The starting design is an 81-residue minibinder with three helices, set against a polymerase nucleotidyl transferase domain-containing protein from Bacteroidota.

Target sequence: MYTLETIVEKLRAYKPELQRKYPISRLGIFGSYARGEATENSDIDVAVELNGPMGLDFVAMADEIENLFGVKVDVVPKRSIKSAYLPFVEKDILYV

Starting design: QLLELIRQFEALLRRYFRLMDGPDFEEEEPPPGGPPSPGQFVYNQIMRDAYELAPEDPEELRRKLEKYLPILERMIARRLQ

Modelled complex:
């Protein structure tokens, strides 16, 4: 199981490469890892804020982020998060 | 043929997001008061991009689909482990 600190370090180190290829304004972690509630079966939840269009290229971006880790990763554009959940996500989110 | 490639891509994409979102992905309509599930939102944006690109630059669409199909297969395999 990764620590939150390790997850943050891996994402922060890779963020410049992602921003070179994709229109990412911010990259953050939310969910159980961000809340300190993660278990060995927990997914890593990664929020991506975009400052440009993203269509077919989402596939490549998500694959690159998923490959950083040895556990399941859910890559989610922040604007896709349902409005009812957004305040809770924004309280949890840890930008890298 | 490009149309067949689009159909193959769409089928894998649906499978990927169903694995990510579970039953929420394939709802016909979004829940009241909000957008579709995160996977459904992204799926719709990807397929819109593909259908818009098809008449504008079919060779670019073919290139992207040929590149992304094996990537998507790998992403699905990763979730099934």
């Amino acid at each position: 199981m990764y620590t939150l600190e390790t997850i943050v370090e891996k994402l922060r180190a890779y963020k410049p490469e992602l921003q070179r290829k994709y229109p990412i304004s911010r990259l953050g972690i939310f969910g159980s890892y961000a809340r300190g509630e993660a278990t060995e079966n927990s997914d890593i939840d990664v929020a991506v804020e975009l400052n440009g269009p993203m269509g077919l290229d989402f596939v490549a971006m998500a694959d690159e982020i998923e490959n950083l880790f040895g556990v399941k990763v859910d890559v989610v554009p922040k604007r896709s998060i349902k409005s009812a959940y957004l305040p809770f996500v924004e309280k949890d989110i840890l930008y890298v | 043929q490009l149309l067949e490639l689009i159909r193959q891509f769409e089928a894998l994409l649906r499978r990927y997001f169903r694995l990510m979102d579970g039953p929420d992905f394939e709802e016909e309509e979004p829940p009241p008061g909000g957008p579709p599930s995160p996977g459904q939102f992204v799926y719709n944006q990807i397929m819109r991009d593909a259908y818009e690109l098809a008449p504008e630059d079919p060779e670019e669409l073919r290139r992207k689909l040929e590149k992304y199909l094996p990537i998507l297969e790998r992403m699905i395999a990763r979730r099934l482990q």

All structures and binding outcomes described here come from computation, not experiment.

The binder's Phe9, Phe17, Ile46, Ala50 and Tyr68 cover a hydrophobic patch formed by the target's Leu56, Phe58 and Val59. Its third helix brings Lys64, Arg74, Arg78 and Arg79 into salt bridges with the target's Asp57, Asp63, Glu66 and Asp74. The binder's Phe41 and Val42, with Pro35 in the preceding loop, reach the target stretch from Pro77 to Lys82. Each round makes replacements in the incumbent, the best design so far.

## Round 1: position 45

With leucine in place of Gln45, the binder is predicted to perform on par with the incumbent. Glutamine in this second-helix position only grazes the target's Gly55. Leucine also approaches the target's Met54 and Arg79, but apparently too loosely to bury much nonpolar surface. Gln45 stays.

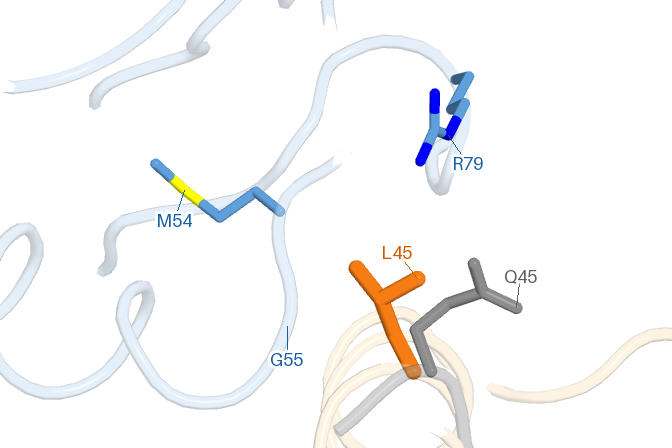
Leucine (orange) in place of Gln45 (gray), with the target's Met54, Gly55 and Arg79 (blue). Each close-up shows one of several predicted models, with close polar atoms joined by dashes; the description keeps to bonds found in a majority of the models.

## Round 2: positions 41 and 75

The predicted effect of tyrosine in place of both Phe41 and Met75 is a reduction in binding. Tyr41 hydrogen-bonds to the target's Arg79 but loses Ser80. Tyr75 exchanges methionine's packing against the target's Ala62 and Asp63 for a hydrogen bond to Asp74. The binder shifts, and its Tyr16 loses a hydrogen bond to the target's Glu66. The new bonds may not repay the disturbance, and neither replacement is kept.

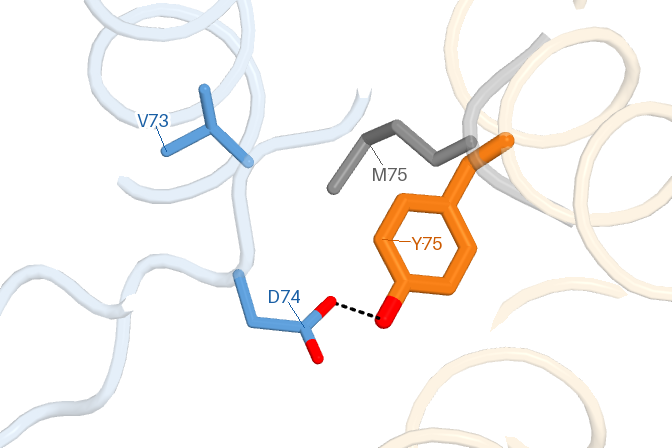
Tyrosine in place of Met75 near the target's Val73 and Asp74, with the old binder overlaid on the new pose.

## Round 3: position 49

Histidine in place of Asp49 seems to do nothing for modelled binding. Both second-helix side chains lie against the target's Gly55 and Leu56 and hydrogen-bond to the Leu56 backbone, which suggests that this contact needs no negative charge. Asp49 is retained.

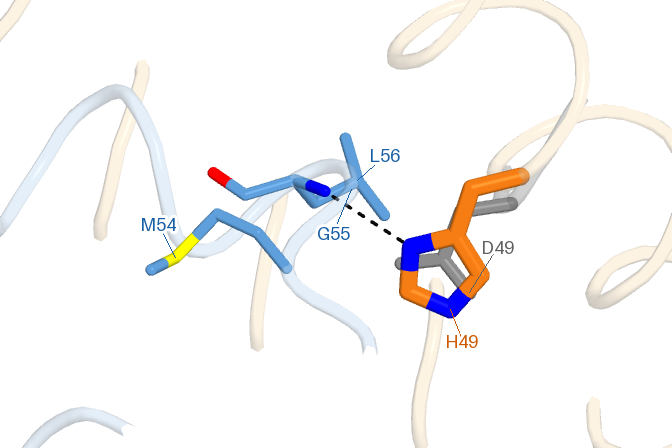
Histidine in place of Asp49, beside the target's Met54, Gly55 and Leu56.

## Round 4: positions 61 and 72

A variant with valine in place of Leu61 and isoleucine in place of Leu72 is predicted to be inferior to the incumbent. Position 61 loses its faint contact with the target's Leu56, position 72 still only brushes Val59, and the binder's Asp49 stops resting against Leu56. These small changes explain little. Beta-branched side chains may suit the third helix less well than leucine, and both leucines stay.

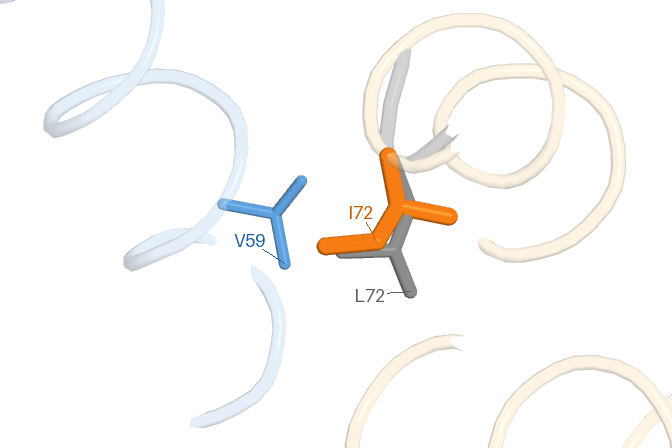
Isoleucine in place of Leu72, near the target's Val59.

## Round 5: positions 42 and 45

The effect of isoleucine in place of Val42 and methionine in place of Gln45 on predicted binding is positive. Ile42 keeps valine's contacts with the target's Phe58 and Pro77 and adds Val76. Met45 settles against the target's Met54 and Phe58, where glutamine was hardly engaged. Fuller coverage of this hydrophobic surface is the likely reason, although the credit cannot be divided. The variant becomes the incumbent.

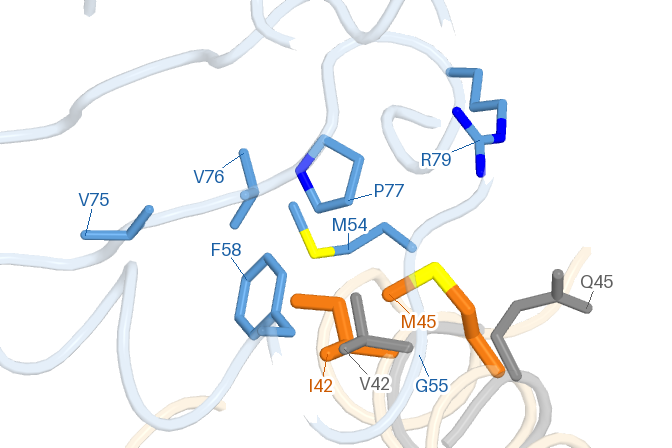
Isoleucine in place of Val42 and methionine in place of Gln45, facing target residues that include Met54, Phe58, Val76 and Pro77.

## Round 6: position 16

With tryptophan in place of Tyr16, the binder performs worse than the incumbent in the model. Tyrosine hydrogen-bonds from the first helix to the target's Glu66, whereas tryptophan leans on Ala62. The binder's Arg78 also loses its salt bridge to the target's Asp63 and its hydrogen bond to Asn67. The larger ring probably unsettles this polar network, and Tyr16 remains.

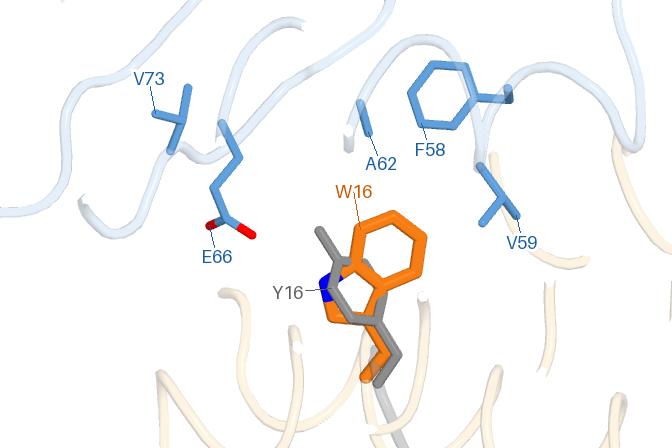
Tryptophan in place of Tyr16, with the target's Phe58, Val59, Ala62, Glu66 and Val73.

## Round 7: positions 20 and 75

Phenylalanine in place of Met20, together with glutamate in place of Met75, reduces predicted binding. Phe20 keeps contact with the target's Asp74 and adds Val76. Glu75 puts a negative charge close to the target's Asp63 and Glu66, and the binder's Tyr16 loses its bond to Glu66. Repulsion is a plausible cause, but neither replacement is tested alone. Both are dropped.

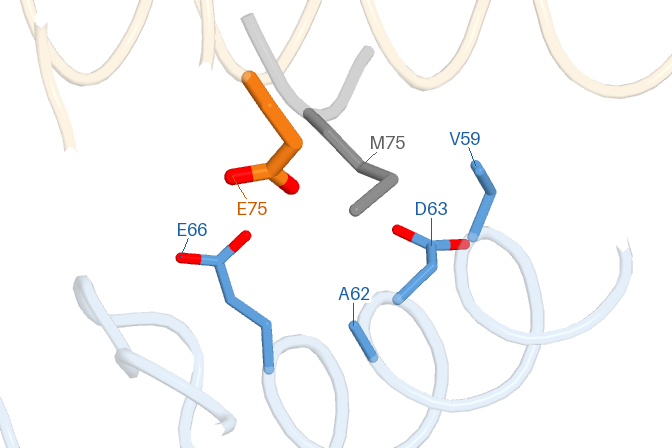
Glutamate in place of Met75, near the target's Val59, Ala62, Asp63 and Glu66.

## Round 8: position 41

Tyrosine in place of Phe41, this time alone, appears to leave predicted binding unchanged. The ring still lies against the target's Arg79 and Ser80 and now meets Pro77 as well. This tolerance points to Tyr75 as the likelier liability in round 2, although the incumbent has changed since then. Phe41 stays.

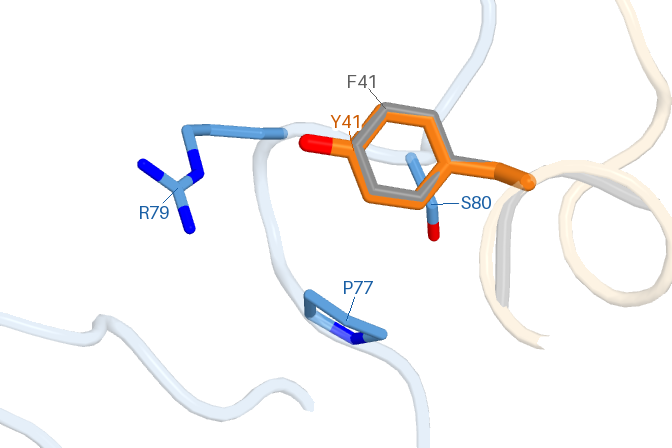
Tyrosine in place of Phe41, against the target's Pro77, Arg79 and Ser80.

## Round 9: position 13

Set against the incumbent, a variant with arginine in place of Leu13 is predicted to bind far worse. The first-helix leucine only skims the target's Val59, and arginine finds no stable partner. The binder shifts, breaking contacts from its Tyr16, Pro35 and Ile42 to the target's Glu66, Lys82 and Phe58, respectively. Leu13 may support the hydrophobic packing behind the interface, where a charge would be costly. It is retained.

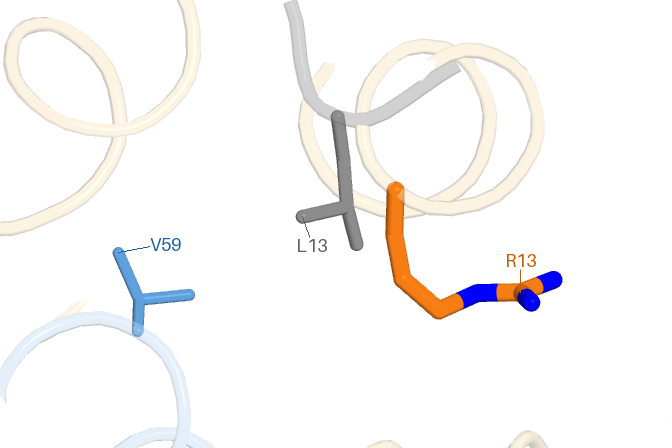
Arginine in place of Leu13, near the target's Val59.

## Round 10: position 35

Glutamate in place of Pro35 has a positive effect on computed binding. Proline in this loop simply rests against the target's Lys82. Glutamate keeps that contact and extends to Ser83, hydrogen-bonding to both its backbone and its side chain. A carboxylate is a good acceptor for such donors and probably anchors the loop. This variant becomes the incumbent.

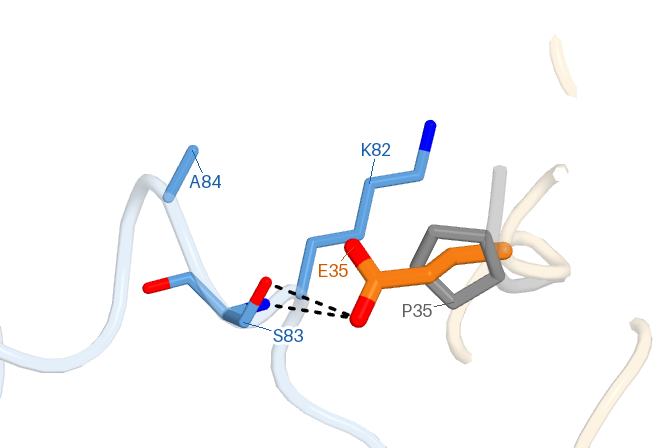
Glutamate in place of Pro35, with the target's Lys82, Ser83 and Ala84.

## Round 11: position 10

With alanine in place of Glu10, predicted performance matches that of the incumbent. Neither residue makes lasting contact with the target from this first-helix position, so there is apparently little to gain or lose. Glu10 stays.

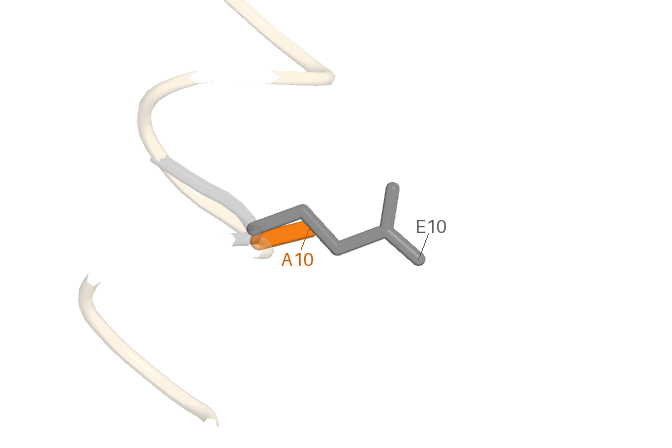
Alanine in place of Glu10, with no target residue close enough to show.

## Round 12: position 36

Judged against the incumbent, the predicted effect of glutamate in place of Pro36 is neutral. Both loop residues only graze the target's Ser80 and Lys82. Unlike its neighbour at position 35, this glutamate forms no hydrogen bond with the target, suggesting that placement matters more than added charge. Pro36 is retained.

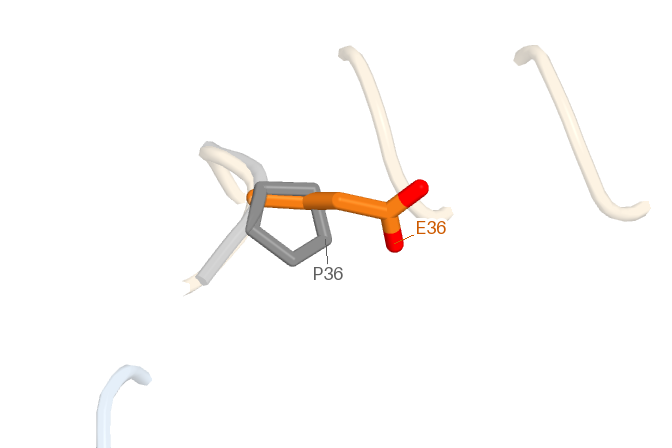
Glutamate in place of Pro36, with no target residue near enough to be drawn.

## Round 13: position 49

Glutamine in place of Asp49 seems neither to help nor to hurt modelled binding. It preserves the contact with the target's Gly55 and the hydrogen bond to the Leu56 backbone. Both it and the binder's Ala50 lose their packing against Leu56, at no evident cost. Asp49 remains.

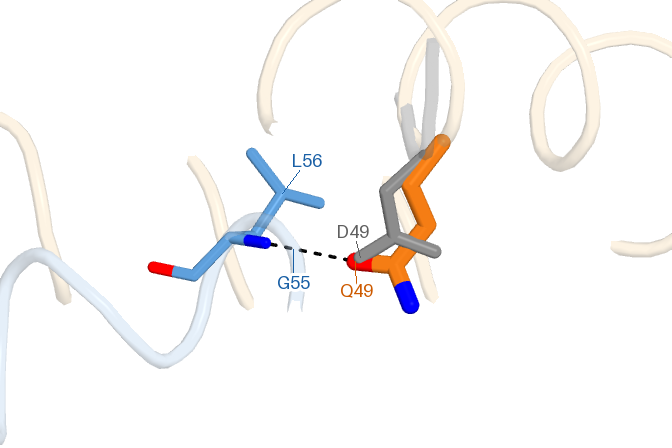
Glutamine in place of Asp49, beside the target's Gly55 and Leu56.

## Round 14: positions 60 and 75

A variant with leucine in place of Glu60 and arginine in place of Met75 is indistinguishable from the incumbent in predicted binding. Position 60 stays clear of the target. Arg75 keeps methionine's packing against the target's Ala62 and Asp63, adding a salt bridge to Glu66 and a hydrogen bond to the Val73 backbone. However, the binder's Tyr16 loses its bond to Glu66, and its Arg78 loses those to Asp63 and Asn67. The gains and losses may cancel, and neither replacement is kept.

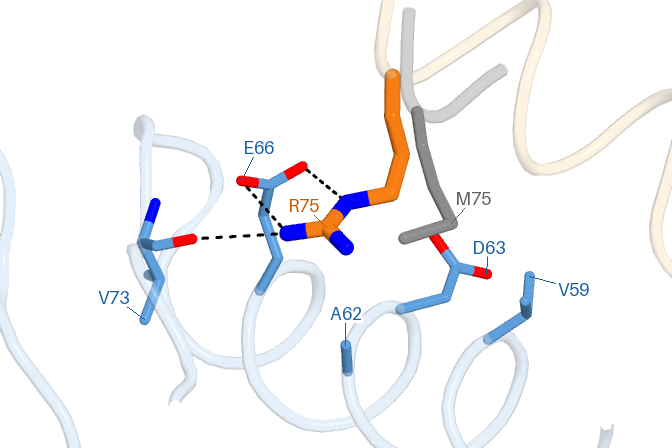
Arginine in place of Met75, among the target's Val59, Ala62, Asp63, Glu66 and Val73.

## Round 15: position 49

The effect of glutamate in place of Asp49 on computed binding is neutral. The longer side chain hydrogen-bonds to the target's backbone at Gly55 as well as Leu56, while the binder's Ala50 loses contact with Leu56. Every residue tried here keeps the Leu56 backbone bond, which may explain the tolerance. Asp49 stays.

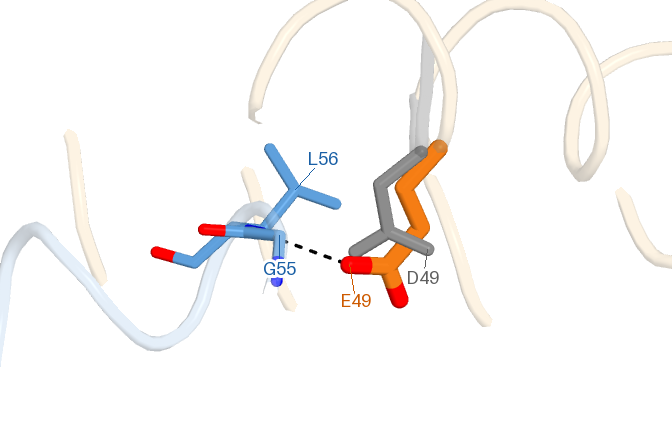
Glutamate in place of Asp49, next to the target's Gly55 and Leu56.

## Round 16: position 17

With tyrosine in place of Phe17, the binder is expected to perform on par with the incumbent. Phe17 no longer holds its starting contact with the target's Phe58, and tyrosine only brushes that ring. The added hydroxyl finds no partner on the target, and Phe17 is retained.

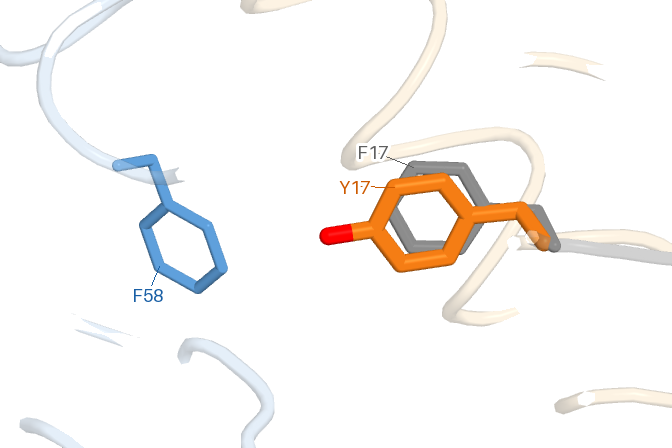
Tyrosine in place of Phe17, near the target's Phe58.

## The final design and what the target favors

The best design carries isoleucine in place of Val42, methionine in place of Gln45 and glutamate in place of Pro35. It is predicted to bind better than the starting design, and its interface is modelled with confidence.

Final design: QLLELIRQFEALLRRYFRLMDGPDFEEEEPPPGGEPSPGQFIYNMIMRDAYELAPEDPEELRRKLEKYLPILERMIARRLQ

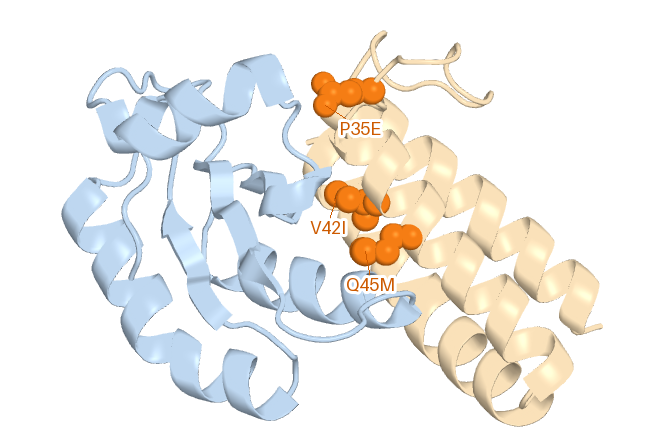
The final complex, with the target in pale blue, the binder in pale orange and the side chains that differ from the start as orange spheres.

The predictions favor close nonpolar coverage of the target's Met54, Leu56, Phe58, Val59, Val76 and Pro77, supplied by the binder's Phe9, Ile42, Met45, Ile46 and Tyr68. Either phenylalanine or tyrosine serves at binder position 41. Position 35 benefits from an acceptor that reaches the target's Ser83, while position 49 accepts varied polar side chains that bond to the Leu56 backbone.

The target's acidic residues are matched by the binder's Lys64, Arg74, Arg78 and Arg79, which are never varied, and by the hydroxyl of Tyr16. Binder position 75 appears to suit a flexible side chain, methionine or arginine, lying against the target's Ala62 and Asp63.

The predictions argue most strongly against arginine at binder position 13, and also against tryptophan at 16. On the weaker evidence of paired replacements, they disfavor glutamate or tyrosine at 75 and beta-branched residues at 61 and 72 together.